# An antibody Fv against a Flavobacteriales T9SS sorting domain protein

The target was a T9SS type A sorting domain-containing protein from a Flavobacteriales bacterium, or possibly one domain of it.

Target sequence: MLKRSQDNVTLKLKQTERFLLYRVSGSAARPLRFDLINLDGKKVRSIDLLYGNEFVIPVLGLEKGEYLYAFNSIKGLLQTGVITL

Starting Fv, numbered sequentially along each chain: VH: EVQLVESGGDLVKPGGSLKLSCAASGFTFSSDHMSWVRQTPDKRLEWVATIRSDGSKKYYPDTVKGRFTISRDNAKNTLYLQMSSLKSEDTAMYYCTRWYRTSKLIILQFAYWGQGTSVTVSS VL: NIMMTQSPSSLAVSAGEKVTMNCKSSQSLSYYNGNKNLVAWYQQKPGQSPKLLIYWASNRFSGVPDRFTGSGSGTDFTLTISSVQTEDLAVYYCHQLDDDGQHTFGGGTKLEIK

Every structure and binding effect described here came from computation, not measurement.

## The heavy-chain loops and their light-chain neighbors

Trial 1 put lysine in place of heavy-chain Tyr59 (CDR-H2), glycine in place of heavy-chain Leu105 (CDR-H3) and aspartate in place of light-chain Tyr32 (CDR-L1). This sequence was predicted to bind far more loosely than the starting design, which remained the reference, meaning the best design so far. Tyr59 had hydrogen-bonded to and rested against target Asp40, Tyr32 had lain against target Arg33, and Leu105 had only grazed the surface. The variant could not be placed reliably, so the responsible substitution was unclear.

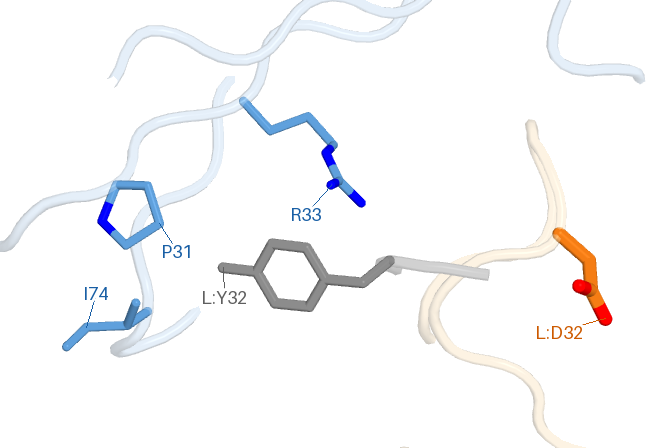
Aspartate (orange) in place of light-chain Tyr32 (gray), overlaid on the earlier pose, with target Pro31, Arg33 and Ile74 (blue). Only one of the repeated predictions is pictured each time, with dashes for its possible hydrogen bonds; some don't hold up in repeat predictions, and the text doesn't count them.

Trial 2 put isoleucine in place of heavy-chain Arg101, glutamate in place of heavy-chain Leu105 and arginine in place of light-chain Tyr32. For this variant, predicted affinity declined. Arg101, in CDR-H3, had formed a salt bridge with target Glu66, which isoleucine could not replace, and the new arginine may have repelled target Arg33. Without a dependable model of the complex, both explanations remained inferences.

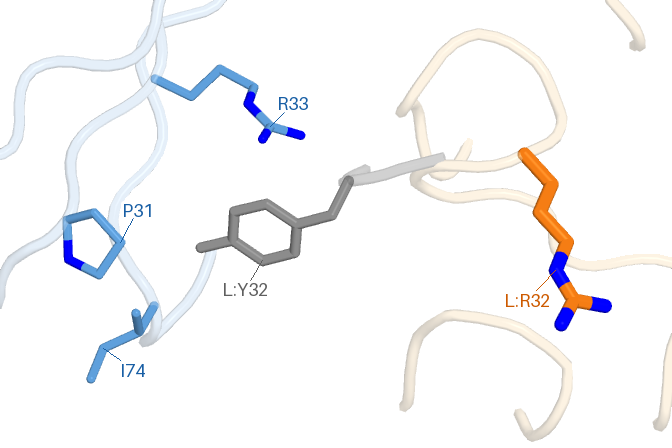
Arginine in place of light-chain Tyr32, overlaid on the earlier pose near target Pro31, Arg33 and Ile74.

Trial 3 combined tyrosine in place of heavy-chain Ser103 (CDR-H3), serine in place of light-chain Trp56 (CDR-L2) and lysine in place of light-chain Asp99 (CDR-L3). Modeling suggested much looser binding than the reference, with no clear bound arrangement. Trp56 had covered target Ile37, Ala70 and Leu77, while Asp99 had lain against target Lys42 and hydrogen-bonded to the backbone of target Lys43. Uncovering a hydrophobic patch and reversing a charge beside lysines were both plausible costs.

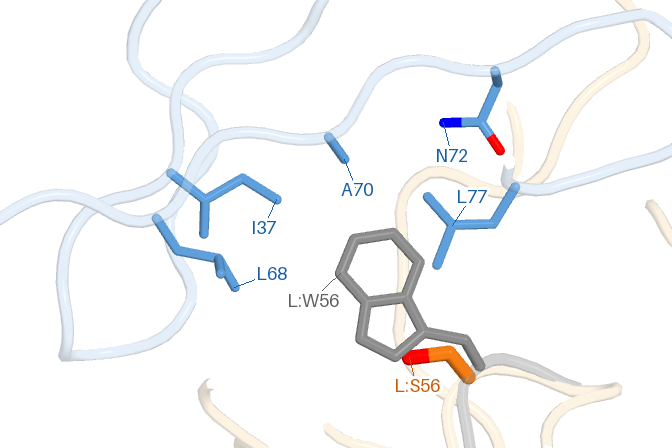
Serine in place of light-chain Trp56, overlaid on the earlier pose near target Ile37, Ala70 and Leu77.

## CDR-L1 and the target's strands

Trial 4 changed light-chain CDR-L1, with isoleucine in place of Tyr31, proline in place of Lys36 and tyrosine in place of Asn37. With these substitutions, engagement was predicted to be enhanced, and the variant became the reference. Ile31 kept the backbone hydrogen bond and packing with target Arg33 and also reached target Asn72, which Tyr37 brushed. Pro36 gave up the lysine's contacts with target Gly41 and Lys43, while light-chain Trp56 gained target Leu68. The added packing may have outweighed the loss, though no single substitution could be credited.

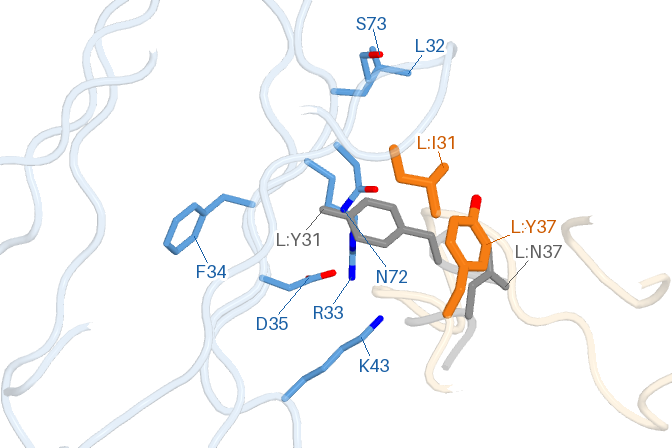
Isoleucine in place of light-chain Tyr31 and tyrosine in place of light-chain Asn37, with target Arg33, Asp35 and Asn72.

Trial 5 put tyrosine in place of heavy-chain Arg52 (CDR-H2), histidine in place of light-chain Tyr32 and phenylalanine in place of light-chain Tyr37. The resulting sequence bound far more loosely in the prediction. Arg52's salt bridge to target Asp40 became a hydrogen bond, and His32 hydrogen-bonded to target Arg33. Phe37 settled on target Ile37, Ala70 and Leu77, but light-chain Trp56 lost its hold on the same alanine and leucine. The new ring may simply have displaced an existing one while a useful charge pair disappeared.

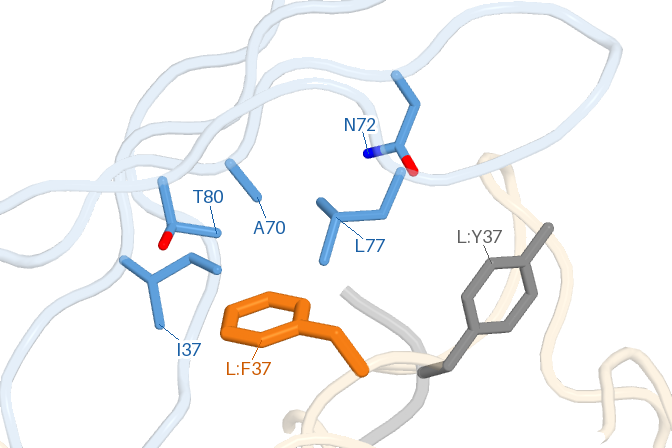
Phenylalanine in place of light-chain Tyr37, with target Ile37, Ala70 and Leu77.

Trial 6 put serine in place of heavy-chain Ile106 (CDR-H3), isoleucine in place of light-chain Pro36 and tyrosine in place of light-chain Asp99. Computed affinity declined sharply, and no trustworthy complex emerged. Ile106 had nestled against target Leu39, Leu68 and Val82, a greasy surface probably ill suited to a small polar serine. Asp99's contacts with target Lys42 and Lys43 were also at stake, whereas Pro36 had no lasting contact to lose.

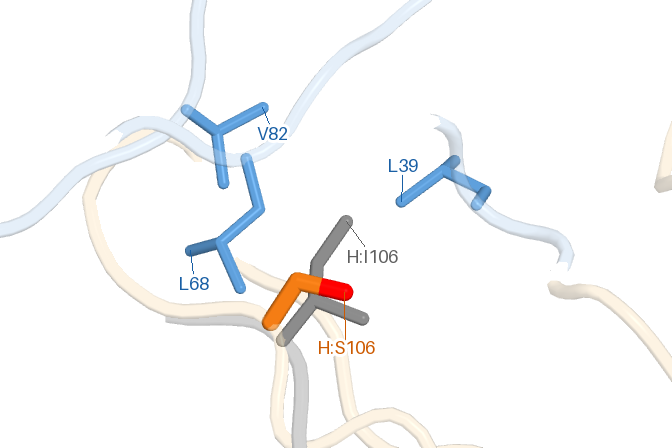
Serine in place of heavy-chain Ile106, with target Leu39, Leu68 and Val82.

Trial 7 altered the light chain, with phenylalanine in place of Leu38 (CDR-L1), asparagine in place of Asp100 and alanine in place of Gly101 (both CDR-L3). The modeled complex suggested tighter binding, and all three were carried into the new reference. Leu38 had only skimmed target Gly41, but Phe38 pressed against target Ile37, Gly41 and Leu68, and neighboring light-chain Tyr37 gained packing on target Asp35. The CDR-L3 positions made little or no contact before or after. Better filling by the ring was the likeliest explanation, although it was not tested alone.

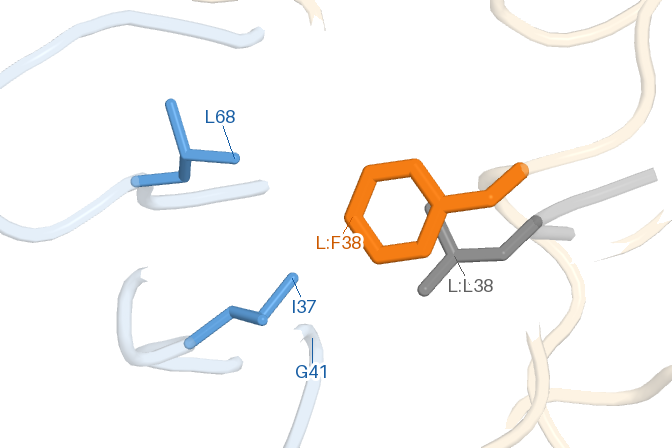
Phenylalanine in place of light-chain Leu38, with target Ile37, Gly41 and Leu68.

## Around the target's Leu39 loop

Trial 8 put leucine in place of heavy-chain Tyr59, methionine in place of heavy-chain Leu108 (CDR-H3) and glutamate in place of light-chain Gly34 (CDR-L1). Once the binder took these on, its expected engagement was impaired. Leu59 lost the hydrogen bond to target Asp40, and Met108 kept target Leu39 but not Leu68. Glu34 formed a salt bridge with target Lys43, yet the binder shifted, losing hydrogen bonds to target Leu39 and Arg33 and a salt bridge to target Glu63. The new contacts apparently did not repay that disruption.

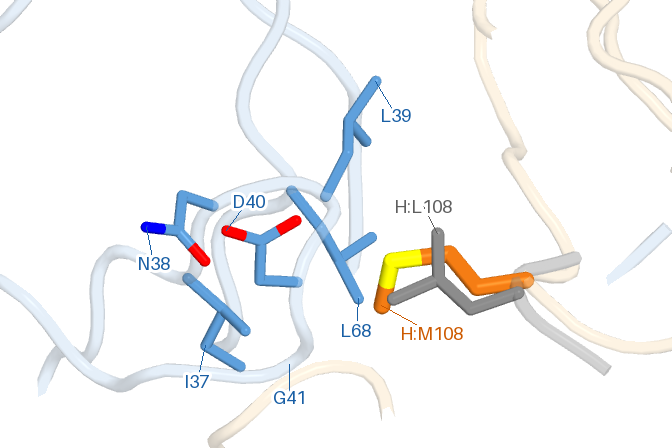
Methionine in place of heavy-chain Leu108, with target Ile37, Leu39 and Leu68.

Trial 9 tested isoleucine in place of heavy-chain Trp99 (CDR-H3). The sequence containing it was predicted to bind more loosely. Tryptophan had leaned on target Leu39, whereas isoleucine made no lasting contact, probably for lack of reach. Heavy-chain Arg101 picked up packing on that leucine, seemingly without compensating.

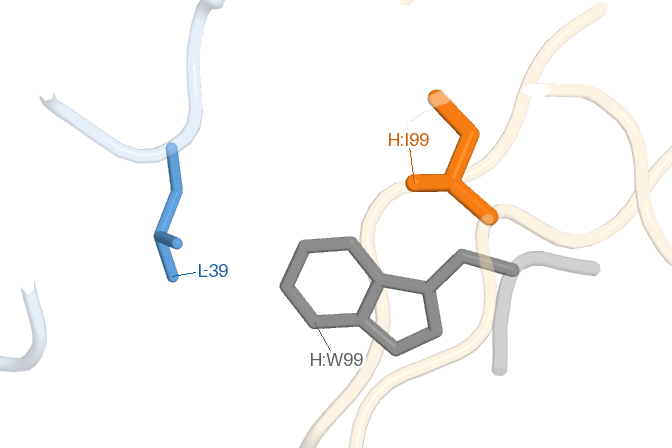
Isoleucine in place of heavy-chain Trp99, with target Leu39.

Trial 10 tested tryptophan in place of light-chain Phe38. For this variant, modeled affinity fell. The larger ring still met target Ile37 and Leu68 but no longer sat on target Gly41. Glycine lets a flat ring approach the backbone closely, and phenylalanine may have fitted that space better.

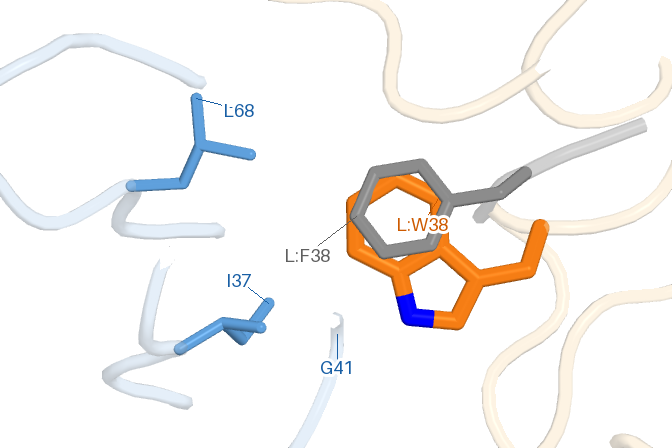
Tryptophan in place of light-chain Phe38, with target Ile37, Gly41 and Leu68.

Trial 11 tested arginine in place of heavy-chain His33 (CDR-H1). The model suggested essentially unchanged binding, and the reference kept its histidine. His33 had packed against target Leu39 and hydrogen-bonded to its backbone, while arginine only brushed target Leu39 and Asp40. The contacts did not explain why this loss was tolerated.

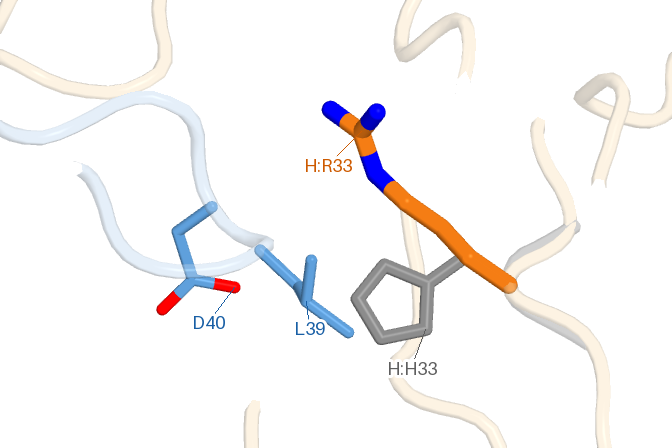
Arginine in place of heavy-chain His33, with target Leu39 and Asp40.

Trial 12 tested tyrosine in place of heavy-chain Leu108. With this substitution, predicted engagement was impaired. Tyrosine retained target Leu39 and Leu68, added target Ile37, Asp40 and Gly41, and hydrogen-bonded to the backbone of target Asn38. However, heavy-chain Ile106 lost target Leu39 and Glu66, and light-chain Asn35 lost its hydrogen bond to target Gly41. The bulky ring probably gained its contacts at its neighbors' expense.

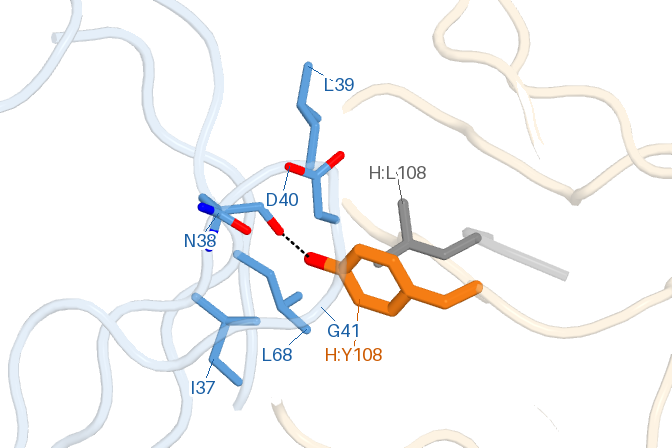
Tyrosine in place of heavy-chain Leu108, with target Ile37 through Gly41 and Leu68.

Trial 13 tested asparagine in place of light-chain Gly34. The sequence containing it was predicted to bind more tightly and became the reference. Both residues made the same backbone hydrogen bond to target Lys43, so the contacts did not account for the gain. Replacing a flexible glycine might have steadied CDR-L1, although glutamate here, alongside other substitutions, had brought no net benefit.

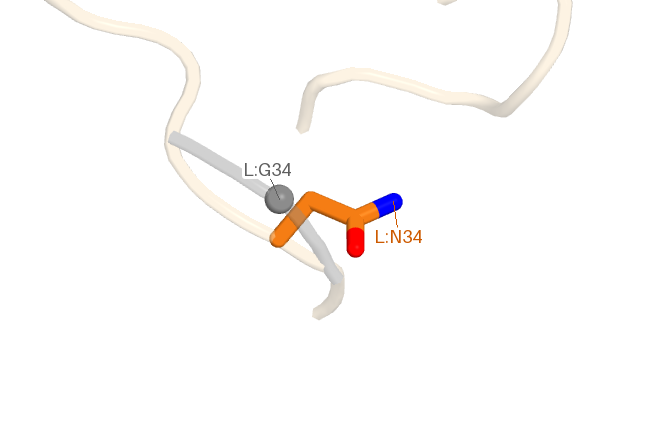
Asparagine in place of light-chain Gly34, with no target residue near enough to draw.

## Polar and hydrophobic contacts across both chains

Trial 14 put lysine in place of heavy-chain Trp99, serine in place of light-chain Ile31 and phenylalanine in place of light-chain Tyr37. The variant's computed affinity declined. In the reference, Tyr37 by now hydrogen-bonded to target Asp35 and Asn72 and lay across target Asp35, Ile37 and Ala70, while Ile31 held target Arg33 and Asn72. Neither replacement kept a steady contact, and the binder shifted. Lys99 traded packing on target Leu39 for a hydrogen bond to its backbone, so any of the substitutions could have contributed.

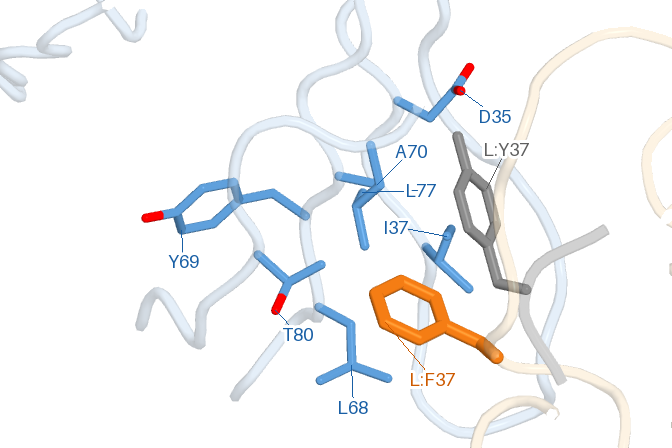
Phenylalanine in place of light-chain Tyr37, with target Asp35, Ile37 and Ala70.

Trial 15 put serine in place of heavy-chain Arg52, arginine in place of heavy-chain Leu105 and lysine in place of light-chain Ala57 (CDR-L2). The modeled complex pointed to looser binding than the reference. Arg52's salt bridges to target Asp40 and Glu63 vanished, as did Ala57's packing on target Leu2, while position 105 still only grazed target Val82. Heavy-chain Lys57 took over the acidic partners, but heavy-chain His33 came away from target Leu39, so the rearrangement seemed an incomplete rescue.

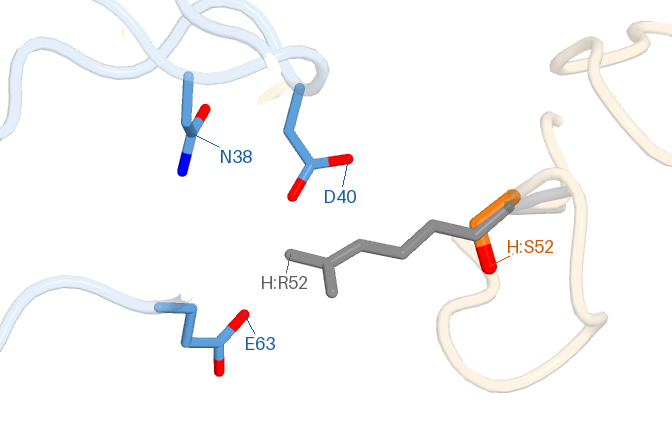
Serine in place of heavy-chain Arg52, with target Asn38, Asp40 and Glu63.

Trial 16 tested glycine in place of heavy-chain Leu108. With this change, engagement was expected to be severely impaired, and the binder had no convincing placement. Removing the side chain that had met target Leu39 and Leu68 probably left a cavity and may have loosened CDR-H3. Together with the tyrosine result, this suggested a space closely matched to leucine.

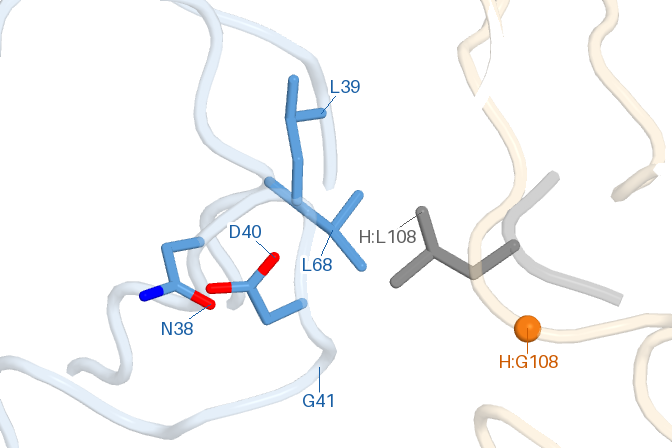
Glycine in place of heavy-chain Leu108, with target Leu39, Gly41 and Leu68.

Trial 17 tested leucine in place of light-chain Tyr37. This sequence was computed to bind more loosely. Leucine rested on target Ala70 and Leu77 but could not reproduce tyrosine's hydrogen bonds to target Asp35 and Asn72. New packing elsewhere, on target Pro31, Lys42 and Lys43, apparently fell short. A preference for a hydroxyl-bearing ring also fitted the mixed variants that carried phenylalanine here.

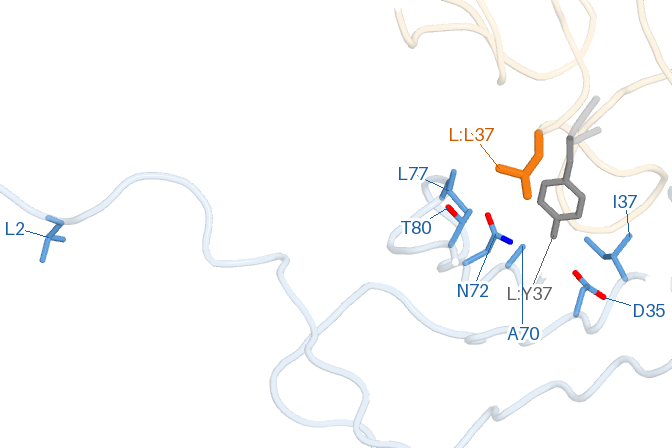
Leucine in place of light-chain Tyr37, with target Asp35, Ala70, Asn72 and Leu77.

Trial 18 put aspartate in place of heavy-chain Lys57 (CDR-H2), proline in place of heavy-chain Ile106 and phenylalanine in place of light-chain Asp99. Predicted affinity dropped steeply, and the bound arrangement was uncertain. Lys57 had lain just beside target Asp40, which aspartate might repel. Proline may have distorted the loop where Ile106 met target Leu39, Glu66 and Val82, and phenylalanine lacked a side-chain acceptor for the backbone of target Lys43. These effects could not be separated.

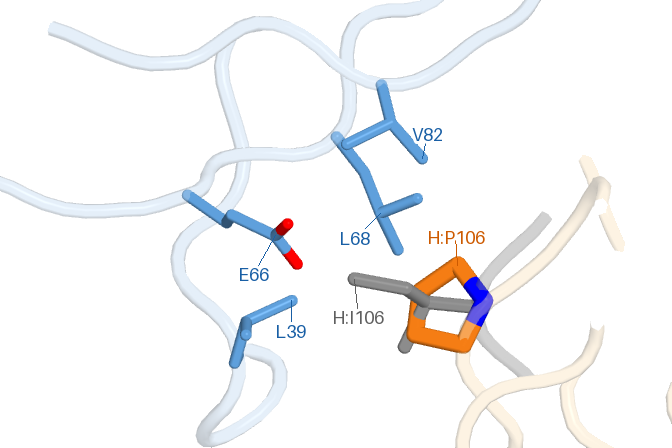
Proline in place of heavy-chain Ile106, with target Leu39, Glu66 and Val82.

## The whole interface

The best design overall came from trial 13 and was predicted to bind far better than the start, with a confidently modeled interface. Its heavy chain was unchanged, and its light chain carried the new residues Ile31, Asn34, Pro36, Tyr37, Phe38, Asn100 and Ala101.

Final sequence: VH: EVQLVESGGDLVKPGGSLKLSCAASGFTFSSDHMSWVRQTPDKRLEWVATIRSDGSKKYYPDTVKGRFTISRDNAKNTLYLQMSSLKSEDTAMYYCTRWYRTSKLIILQFAYWGQGTSVTVSS VL: NIMMTQSPSSLAVSAGEKVTMNCKSSQSLSIYNNNPYFVAWYQQKPGQSPKLLIYWASNRFSGVPDRFTGSGSGTDFTLTISSVQTEDLAVYYCHQLDDNAQHTFGGGTKLEIK

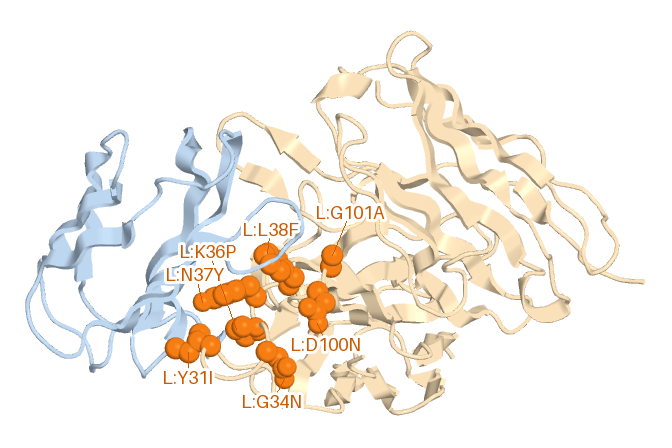
The final complex, with the target pale blue, the binder pale orange and side chains that differ from the start as orange spheres.

The predictions favored a snug hydrophobic enclosure for target Leu39, built from a large aromatic at heavy-chain Trp99 and branched aliphatic side chains at heavy-chain Ile106 and Leu108. Around it, they favored keeping heavy-chain Arg52 and Arg101 opposite target Asp40, Glu63 and Glu66, with heavy-chain Tyr59 hydrogen-bonding to target Asp40. Light-chain Trp56 on the hydrophobic strand surface and light-chain Asp99 beside target Lys43 also seemed worth keeping, although all these surrounding positions were changed only in combinations.

In light-chain CDR-L1, the predictions favored Phe38 over target Ile37, Gly41 and Leu68, Tyr37 to combine packing with hydrogen bonds to target Asp35 and Asn72, and Ile31 beside target Arg33. Asparagine at light-chain position 34 was the only gain isolated to one substitution. The predictions disfavored shrinking the hydrophobic anchors, oversizing heavy-chain position 108 or light-chain position 38, and combinations that removed complementary charges. New contacts tended not to help when they cost neighboring residues their own.